# Side-chain replacements in a minibinder against a bacterial cupin domain-containing protein

The binder covers a surface of a bacterial cupin domain-containing protein formed by a helix near the target's C terminus, the strand leading into it, and strands and loops from near the N terminus. Aromatic and aliphatic side chains mix there with charged ones, most of them acidic. Every structure and every effect on binding described here is a computational prediction, not a measurement.

Target sequence: MSNLQFHIEPGAWQMIKNDSFSYLMGYDFQMLGWDRQAQTIDFALRFDDKGGHCQRHRHLASTTVLVMEGEQHLTEIHSSGKTTSKKRIKGEYARSDGADQNPHMERGGPDGGVVFYSCYAPDGRLFELIDDDGTIIREVTFEDMIEAWEHYQEEVRA

Starting binder, 92 residues: SSLSSLVDGANVALFLVFGGFDGAAGLEAFVSAALPGMSPSTKEFAARVLEREIERNKARADDSDDDDDRDRRRRRTRVYRRQRERLRRALR

Here is the predicted structure of the unmutated complex.
Amino acid sequence: MSNLQFHIEPGAWQMIKNDSFSYLMGYDFQMLGWDRQAQTIDFALRFDDKGGHCQRHRHLASTTVLVMEGEQHLTEIHSSGKTTSKKRIKGEYARSDGADQNPHMERGGPDGGVVFYSCYAPDGRLFELIDDDGTIIREVTFEDMIEAWEHYQEEVRA
Amino acid sequence: SSLSSLVDGANVALFLVFGGFDGAAGLEAFVSAALPGMSPSTKEFAARVLEREIERNKARADDSDDDDDRDRRRRRTRVYRRQRERLRRALR
């Protein structure tokens, strides 16, 4: 069994929860690092064992995924309304080349999950957030994430 | 388990960036719950986030050739504008 452990500052997790969707949306978020010149950004999500999902989204950036703890369970939602599922276990690597055809949503497994993401976004766009009707709500950019995290950090230091 | 019990003023910006809202009611409810706990700096930042989303949403509406999509985006723009003005009023 692997002894790989994902160690990040425990107090840096920020819970994001939203009750306005047809599904339970909830997870913890933490920024790990970025490089504005290289247009890369790294972050982590932590899912509990209660079945909370990230919001439905489509990747626009090239995105590398590594499951650090527990499991990542994915549901891909096709335009027909059909869904497909996959499970990624601890230590599993996956990659999206960007411009995903179909949106998806992720959650943790029975014991939750911690997932590392590394994105390369030469045009600055990371992903599109999508509502229950399949409509694009907004685009999230590289700068959007950095600015929000920096603002949060400034607020907690004050 | 209300939004007000889960939101602290420091992380509002993260919520606005990552917490896509299903519609007007969701964003309005979030701002109502969060507003008492926001610092002036966070109110200003949140207003700038909404201003940026207004601009992006208008640009996408201008580029759309689907009447339903344009109408939906214009409705969303009105919601964003209302919440931005609410934040600005709270700063005065």

In the starting model, binder helix 1 lies against Ala148 and Tyr152 of the target helix and reaches target Ile16 and Phe29. Binder helix 3 runs beside target Asp144, Glu147 and His151, while helix 4 meets target Thr135 and Ile137. All replacements are in the binder. Each variant is built from and compared with the incumbent, the best design up to that point.

## Valine in place of Leu14, glutamine in place of Phe45, tyrosine in place of Arg60, isoleucine in place of Arg76

This variant is predicted to bind much more weakly than the starting design, which remains the incumbent. Val14 keeps leucine's contacts with target Ala148, Trp149 and Tyr152 and exchanges target Gln14 for Phe29. Gln45 reaches only target His151, whereas phenylalanine also covers Glu147 and Ala148. Tyr60 turns a salt bridge with target Glu139 into a hydrogen bond and packing, and Ile76 loses target Ile137. Reduced coverage and lost charge pairing are both plausible causes.

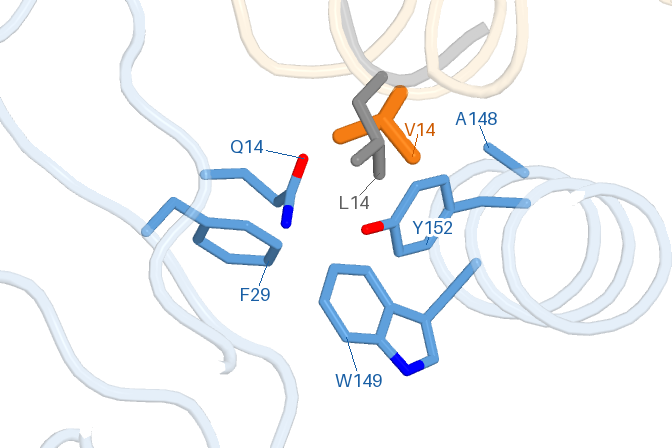
Valine in place of Leu14 near target Phe29, Ala148, Trp149 and Tyr152, with the old side chain gray, the new one orange and target residues blue. Dashes in these pictures mark polar contacts in a single prediction; the description keeps to bonds found in a majority of the models.

## Valine in place of Ala10, serine in place of Asp22, alanine in place of Ser41, aspartate in place of Arg56

Predicted binding weakens, and the set is discarded. Val10 extends from target Tyr152 to Glu155 and Val156. Ser22 removes a negative charge beside target Asp131 and Asp132 and hydrogen-bonds to the latter, while position 41 stays peripheral. These apparent gains may be outweighed at position 56, where aspartate gives up arginine's salt bridge with target Asp144.

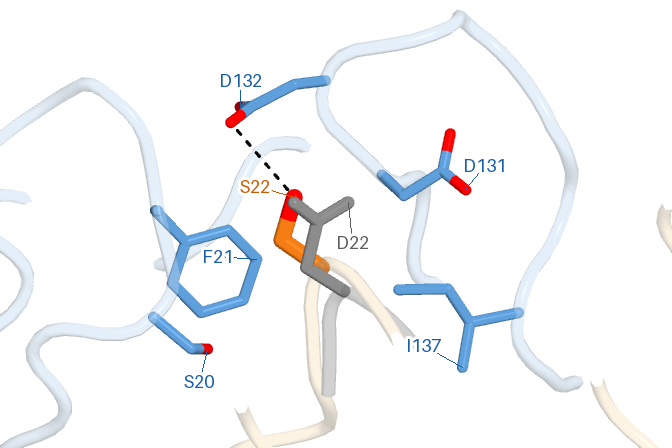
Serine in place of Asp22, with target Ser20, Phe21, Asp131 and Asp132.

## Serine in place of Phe18, lysine in place of Gly20 and Gly37, leucine in place of Arg76

The resulting design is predicted to bind more weakly and is not kept. Phe18 sits in a hydrophobic pocket of target Ile16, Phe29, Phe127 and Met145, which a small, polar serine cannot fill. Lys20 adds packing against target Phe21, Asp131 and Ile137, Lys37 makes no lasting contact, and Leu76 only grazes target Ile137. The vacated pocket is a likely cause, although it is not tested alone.

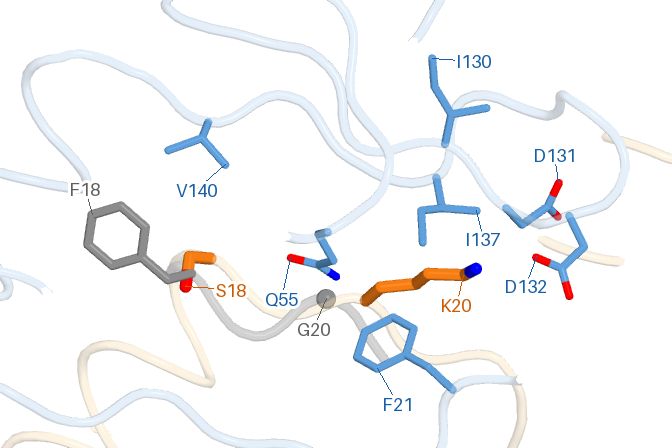
Lysine in place of Gly20 and serine in place of Phe18, with target Phe21, Gln55, Asp131 and Ile137.

## Tryptophan in place of Val17, serine in place of Phe45, tyrosine in place of Arg52 and Arg56

Much weaker binding is predicted, so the incumbent stands. The variant cannot be placed reliably on the target, leaving its contacts unknown. In the incumbent, Val17 fits against target Asp144 and Ala148, where tryptophan may be too bulky. The other replacements remove the Phe45 ring and the arginine salt bridges to target Asp144 and Glu147.

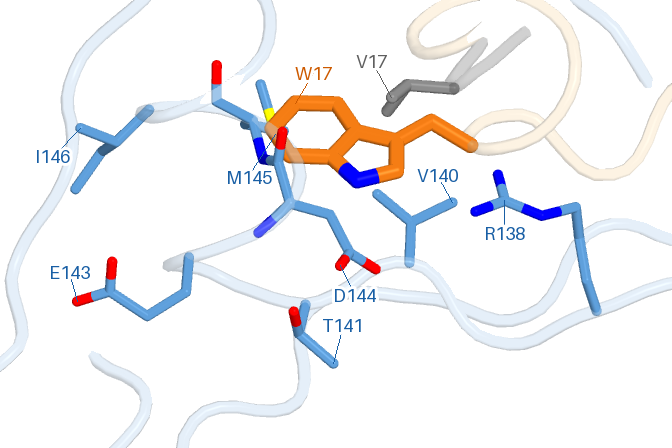
Tryptophan in place of Val17, with the variant superimposed on the incumbent's pose near target Arg138, Asp144 and Met145.

## Glycine in place of Leu6, lysine in place of Gly20, proline in place of Asp22, leucine in place of Arg76

This combination is predicted to bind more weakly and is dropped. Gly6 loses leucine's packing against target Lys17. Lys20 reaches target Met25 and Tyr27 but lacks glycine's backbone hydrogen bond to target Asn18. Pro22 rests on target Ser20 and Phe21, and Leu76 maintains contact with target Ile137. The losses at positions 6 and 20 could each contribute.

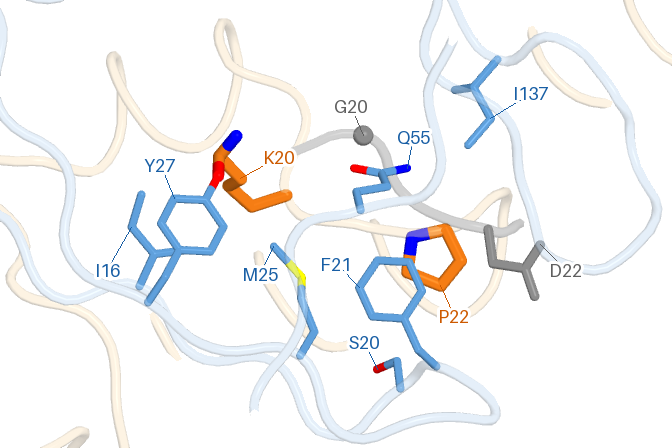
Lysine in place of Gly20 and proline in place of Asp22, with the old binder overlaid on the new pose near target Ser20, Phe21, Met25 and Tyr27.

## Aspartate in place of Ala10, glycine in place of Ala13, valine in place of Phe45, histidine in place of Arg56

Predicted binding falls sharply, and nothing is carried forward. No dependable model of the complex emerges. All four original residues touch the target helix, between Asp144 and Tyr152. Aspartate may be repelled by target Glu155, glycine may destabilize binder helix 1, and valine and histidine probably substitute poorly for a broad ring and a salt bridge.

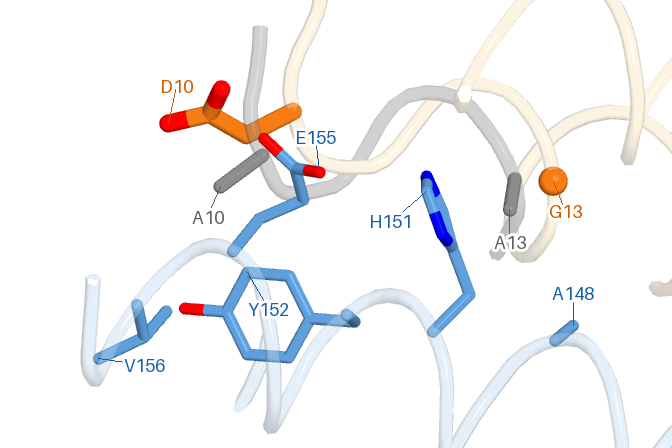
Aspartate in place of Ala10 and glycine in place of Ala13, with target Ala148, His151, Tyr152 and Glu155.

## Arginine in place of Ala10

This single replacement leaves predicted binding about the same and is not adopted. Arg10 keeps alanine's contact with target Tyr152 and also touches Glu155, without forming a salt bridge. The position appears to have room for a long side chain but to gain little from one.

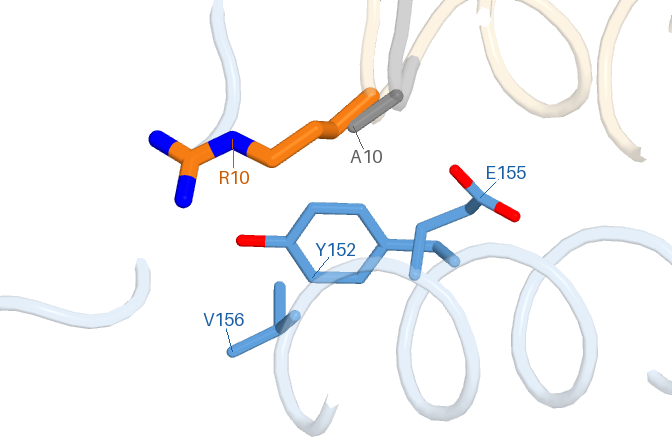
Arginine in place of Ala10, with target Tyr152, Glu155 and Val156.

## Serine in place of Phe45

With serine here, the binder is predicted to bind more weakly, so phenylalanine stays. The ring spans target Glu147, Ala148 and His151, whereas serine touches only His151. Binder Val17 also loses its packing against target Ala148. A large nonpolar side chain seems to seat the binder on this helix, and its absence may explain part of the earlier losses involving position 45.

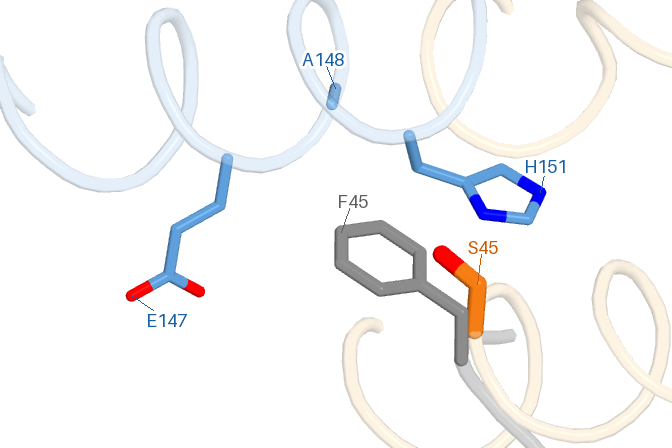
Serine in place of Phe45, with target Glu147, Ala148 and His151.

## Leucine in place of Ala10, serine in place of Ala13, lysine in place of Glu53, glutamine in place of Arg60

The variant is predicted to bind far more weakly, leaving the incumbent unchanged. Leu10 still meets target Tyr152, and Ser13 keeps target Ala148 but loses His151. Lys53 puts a positive charge beside target Arg138, formerly glutamate's salt-bridge partner, and Gln60 gives up the bridge to target Glu139. Disrupted charge pairing along this strand is a reasonable explanation, though the helix 1 replacements may share in it.

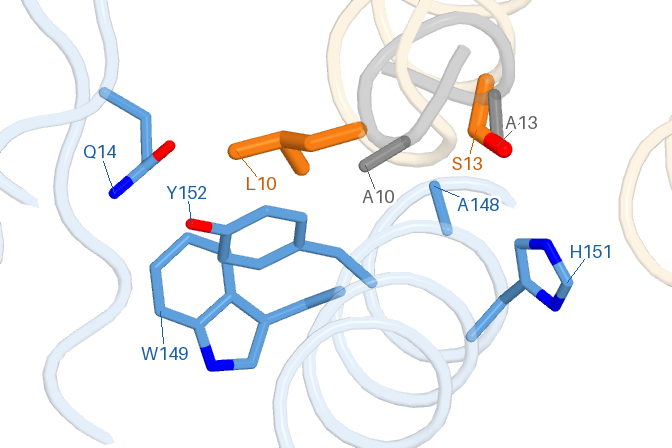
Leucine in place of Ala10 and serine in place of Ala13, with the old binder overlaid on the new pose near target Ala148, His151 and Tyr152.

## Tyrosine in place of Phe15, methionine in place of Phe18, proline in place of Asp22, phenylalanine in place of Arg76

This variant is predicted to bind more tightly and becomes the incumbent, carrying all four replacements forward. Tyr15 preserves packing against target Ile16 and Lys17 and adds a hydrogen bond to the Lys17 backbone. Met18 keeps a hydrophobic side chain against target Phe29 and Met145. Pro22 lies on target Ser20 and Phe21 and removes the negative charge near Asp131 and Asp132. Phe76 meets target Thr135, where arginine meets Ile137.

Elsewhere, binder Leu3 gains contact with target Asn18 and binder Tyr80 bonds to the backbone of target Ile137, while binder Val17 loses its backbone hydrogen bond to target Arg138. The new hydrogen bonds and relieved repulsion may both help, but no single replacement can be credited.

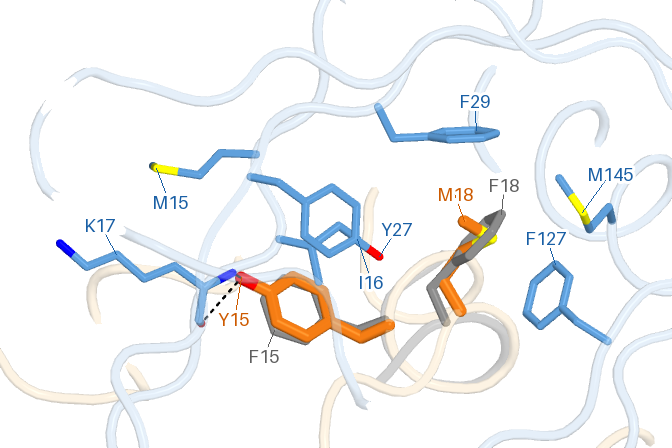
Methionine in place of Phe18 and tyrosine in place of Phe15, with target Ile16, Lys17, Phe29 and Met145.

## Arginine in place of Ala10, on the new incumbent

Predicted binding again shows no clear change, and alanine is retained. Arg10 now touches target Glu155 instead of Tyr152, and binder Val17 recovers its backbone hydrogen bond to target Arg138. Arginine thus appears tolerated in both backgrounds.

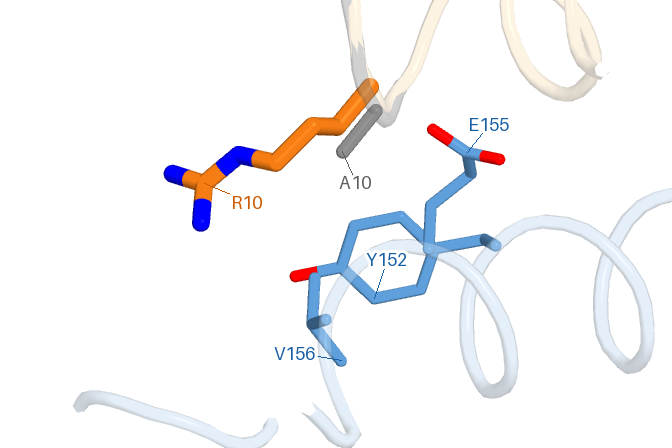
Arginine in place of Ala10, beside target Tyr152, Glu155 and Val156.

## Tyrosine in place of Arg73

The tyrosine variant is predicted to bind about as tightly as the incumbent and is set aside. Arg73 only brushes target Ile136, whereas the ring rests against target Thr135. Binder Ser41 meanwhile loses a hydrogen bond to target Glu155. These changes may offset each other or may both matter little.

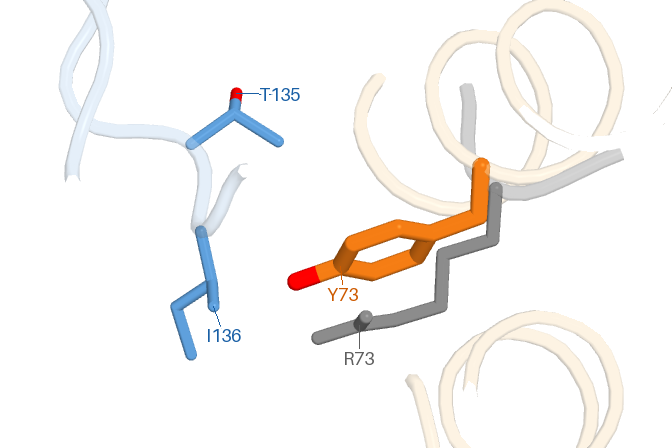
Tyrosine in place of Arg73, with target Thr135 and Ile136.

## Leucine in place of Ala10, glutamate in place of Tyr15, asparagine in place of Ser39, serine in place of Phe45

Together these replacements greatly weaken predicted binding and are rejected. The bound arrangement is too uncertain to assign contacts. Serine at position 45 is already unfavorable alone, and glutamate removes the ring that lies on target Ile16 and Lys17, so two separate patches probably suffer. The effects on binder Ala10's contact with target Tyr152 and binder Ser39's hydrogen bond to target Glu155 are unknown.

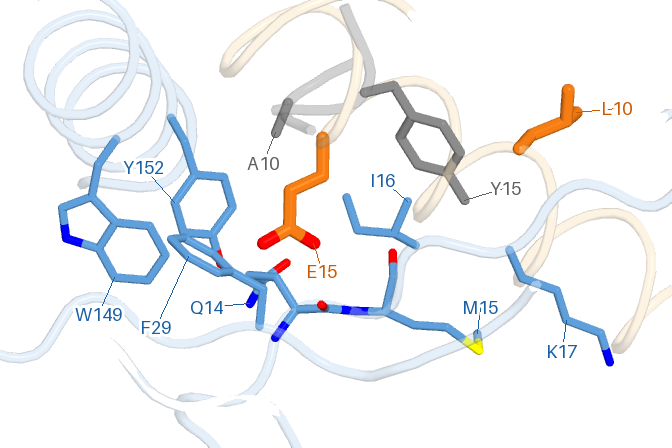
Glutamate in place of Tyr15 and leucine in place of Ala10, with the variant superimposed on the incumbent's pose near target Ile16, Lys17 and Tyr152.

## Asparagine in place of Gly9

The binder is predicted to bind more tightly with asparagine, which joins the incumbent. Glycine has no stable contact with the target, whereas Asn9 hydrogen-bonds to target Glu155. Binder Ala10 gains packing against target Glu155 and Val156, and binder Met18 gains a backbone hydrogen bond to target Tyr27, although binder Thr42 loses its bond to Glu155. An amide is a suitable donor for a carboxylate, and replacing a flexible glycine may also steady helix 1.

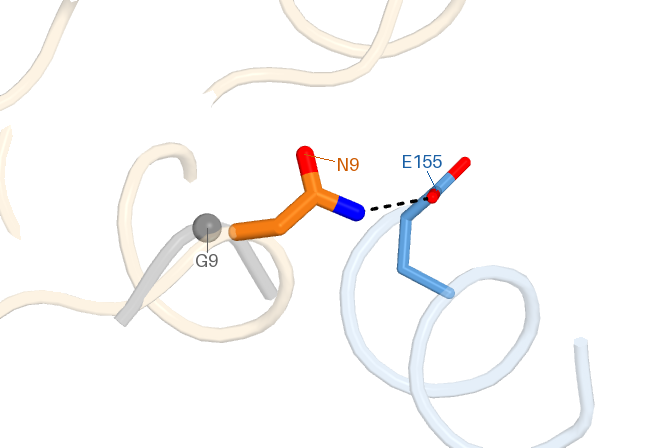
Asparagine in place of Gly9, with target Glu155.

## Aspartate in place of Ser1, asparagine in place of Gly23, glutamine in place of Glu53, valine in place of Tyr80

Computed binding is essentially unchanged, and the incumbent stays. Asp1 forms a new salt bridge with target Lys17, while position 23 remains marginal. Gln53 trades the salt bridge with target Arg138 for a hydrogen bond to the backbone of target Glu139. Val80 loses tyrosine's bond to target Ile137. Gains and losses may roughly cancel.

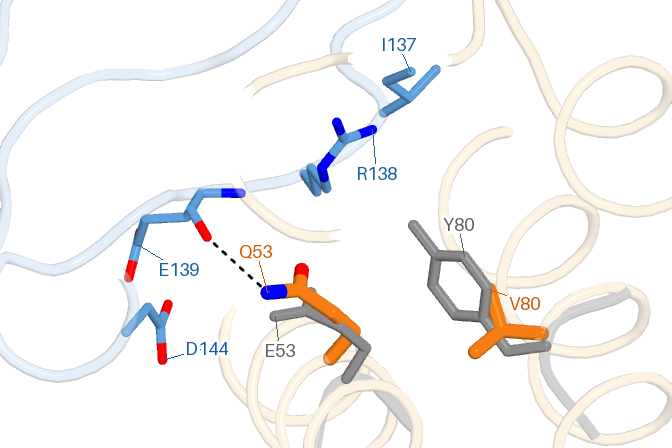
Glutamine in place of Glu53 and valine in place of Tyr80, with target Ile137, Arg138, Glu139 and Asp144.

## Tyrosine in place of Arg56

Weaker binding is predicted for this replacement, so arginine remains. Tyrosine lies against target Arg138 and Glu139 but cannot form the salt bridge with target Asp144. Binder Leu3 and Tyr80 also lose their contacts with target Asn18 and Ile137. The charge pair appears worth more than the added packing, even though arginine sits near the like charge of target Arg138.

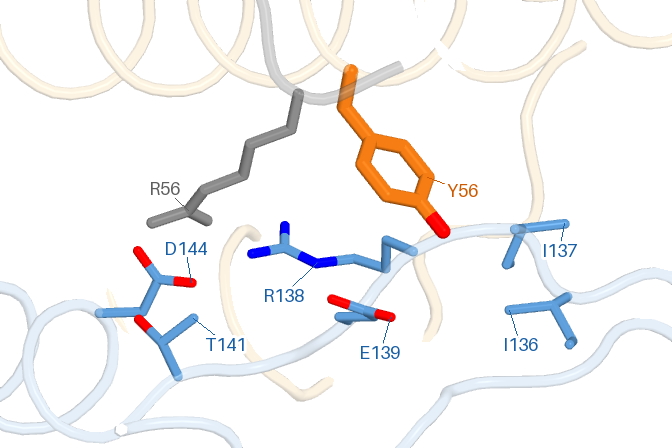
Tyrosine in place of Arg56, with target Arg138, Glu139 and Asp144.

## Leucine in place of Met18

Leucine makes little difference to predicted binding and is not retained. It keeps methionine's packing against target Phe29 and Met145 but lacks the contacts with Ile16 and Tyr27, while binder Leu14 gains target Phe29. The pocket seems to accept more than one sizeable hydrophobic side chain.

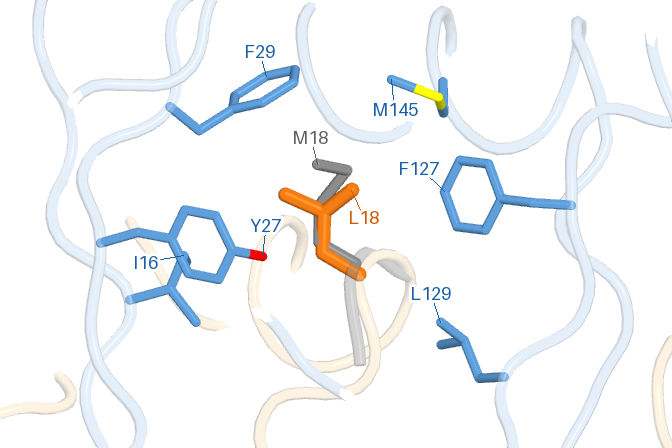
Leucine in place of Met18, with target Ile16, Tyr27, Phe29 and Met145.

## Phenylalanine in place of Pro22

This variant is predicted to bind about as well as the incumbent and does not displace it. Phe22 meets target Arg138 instead of Ser20 and Phe21. Binder Tyr15 gains contacts with target Met15, while binder Val17 and Met18 lose target Met145. The interface appears to rearrange without net benefit.

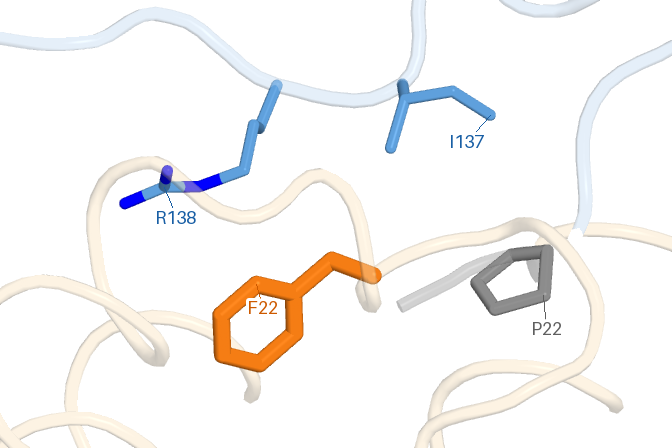
Phenylalanine in place of Pro22, with the old binder overlaid on the new pose near target Ile137 and Arg138.

## The final design and the target's preferences

The best design has asparagine in place of Gly9, tyrosine in place of Phe15, methionine in place of Phe18, proline in place of Asp22 and phenylalanine in place of Arg76. It is predicted to bind more tightly than the starting design, through a confidently modelled interface.

Final sequence: SSLSSLVDNANVALYLVMGGFPGAAGLEAFVSAALPGMSPSTKEFAARVLEREIERNKARADDSDDDDDRDRRRRFTRVYRRQRERLRRALR

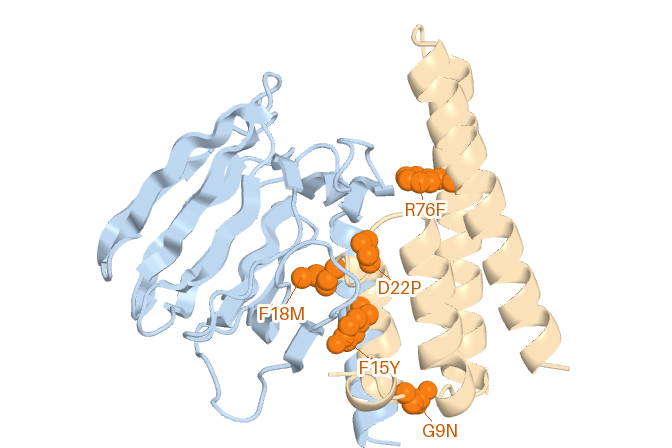
The whole final complex, with the target pale blue, the binder pale orange and side chains that differ from the start as orange spheres.

The predictions favor a binder that combines nonpolar packing with matched polar groups along the target helix. Single replacements give the clearest evidence: phenylalanine at position 45 over target Ala148 and His151, arginine at 56 paired with target Asp144, and asparagine at 9 bonding to target Glu155. Position 18 accepts methionine or leucine against target Phe29 and Met145. Tyrosine at 15, an uncharged residue at 22 and phenylalanine at 76 are supported only as part of a group. Extra bulk at 10, 22 or 73 brings no predicted gain by itself.

The predictions disfavor shrinking binder Phe45 or removing the charge of Arg56. Less certainly, since the evidence comes from combined replacements, they favor keeping binder Ala13, Leu14, Val17, Gly20, Arg52 and Arg60, and avoiding a small polar residue at 18 or a positive charge at 53 beside target Arg138.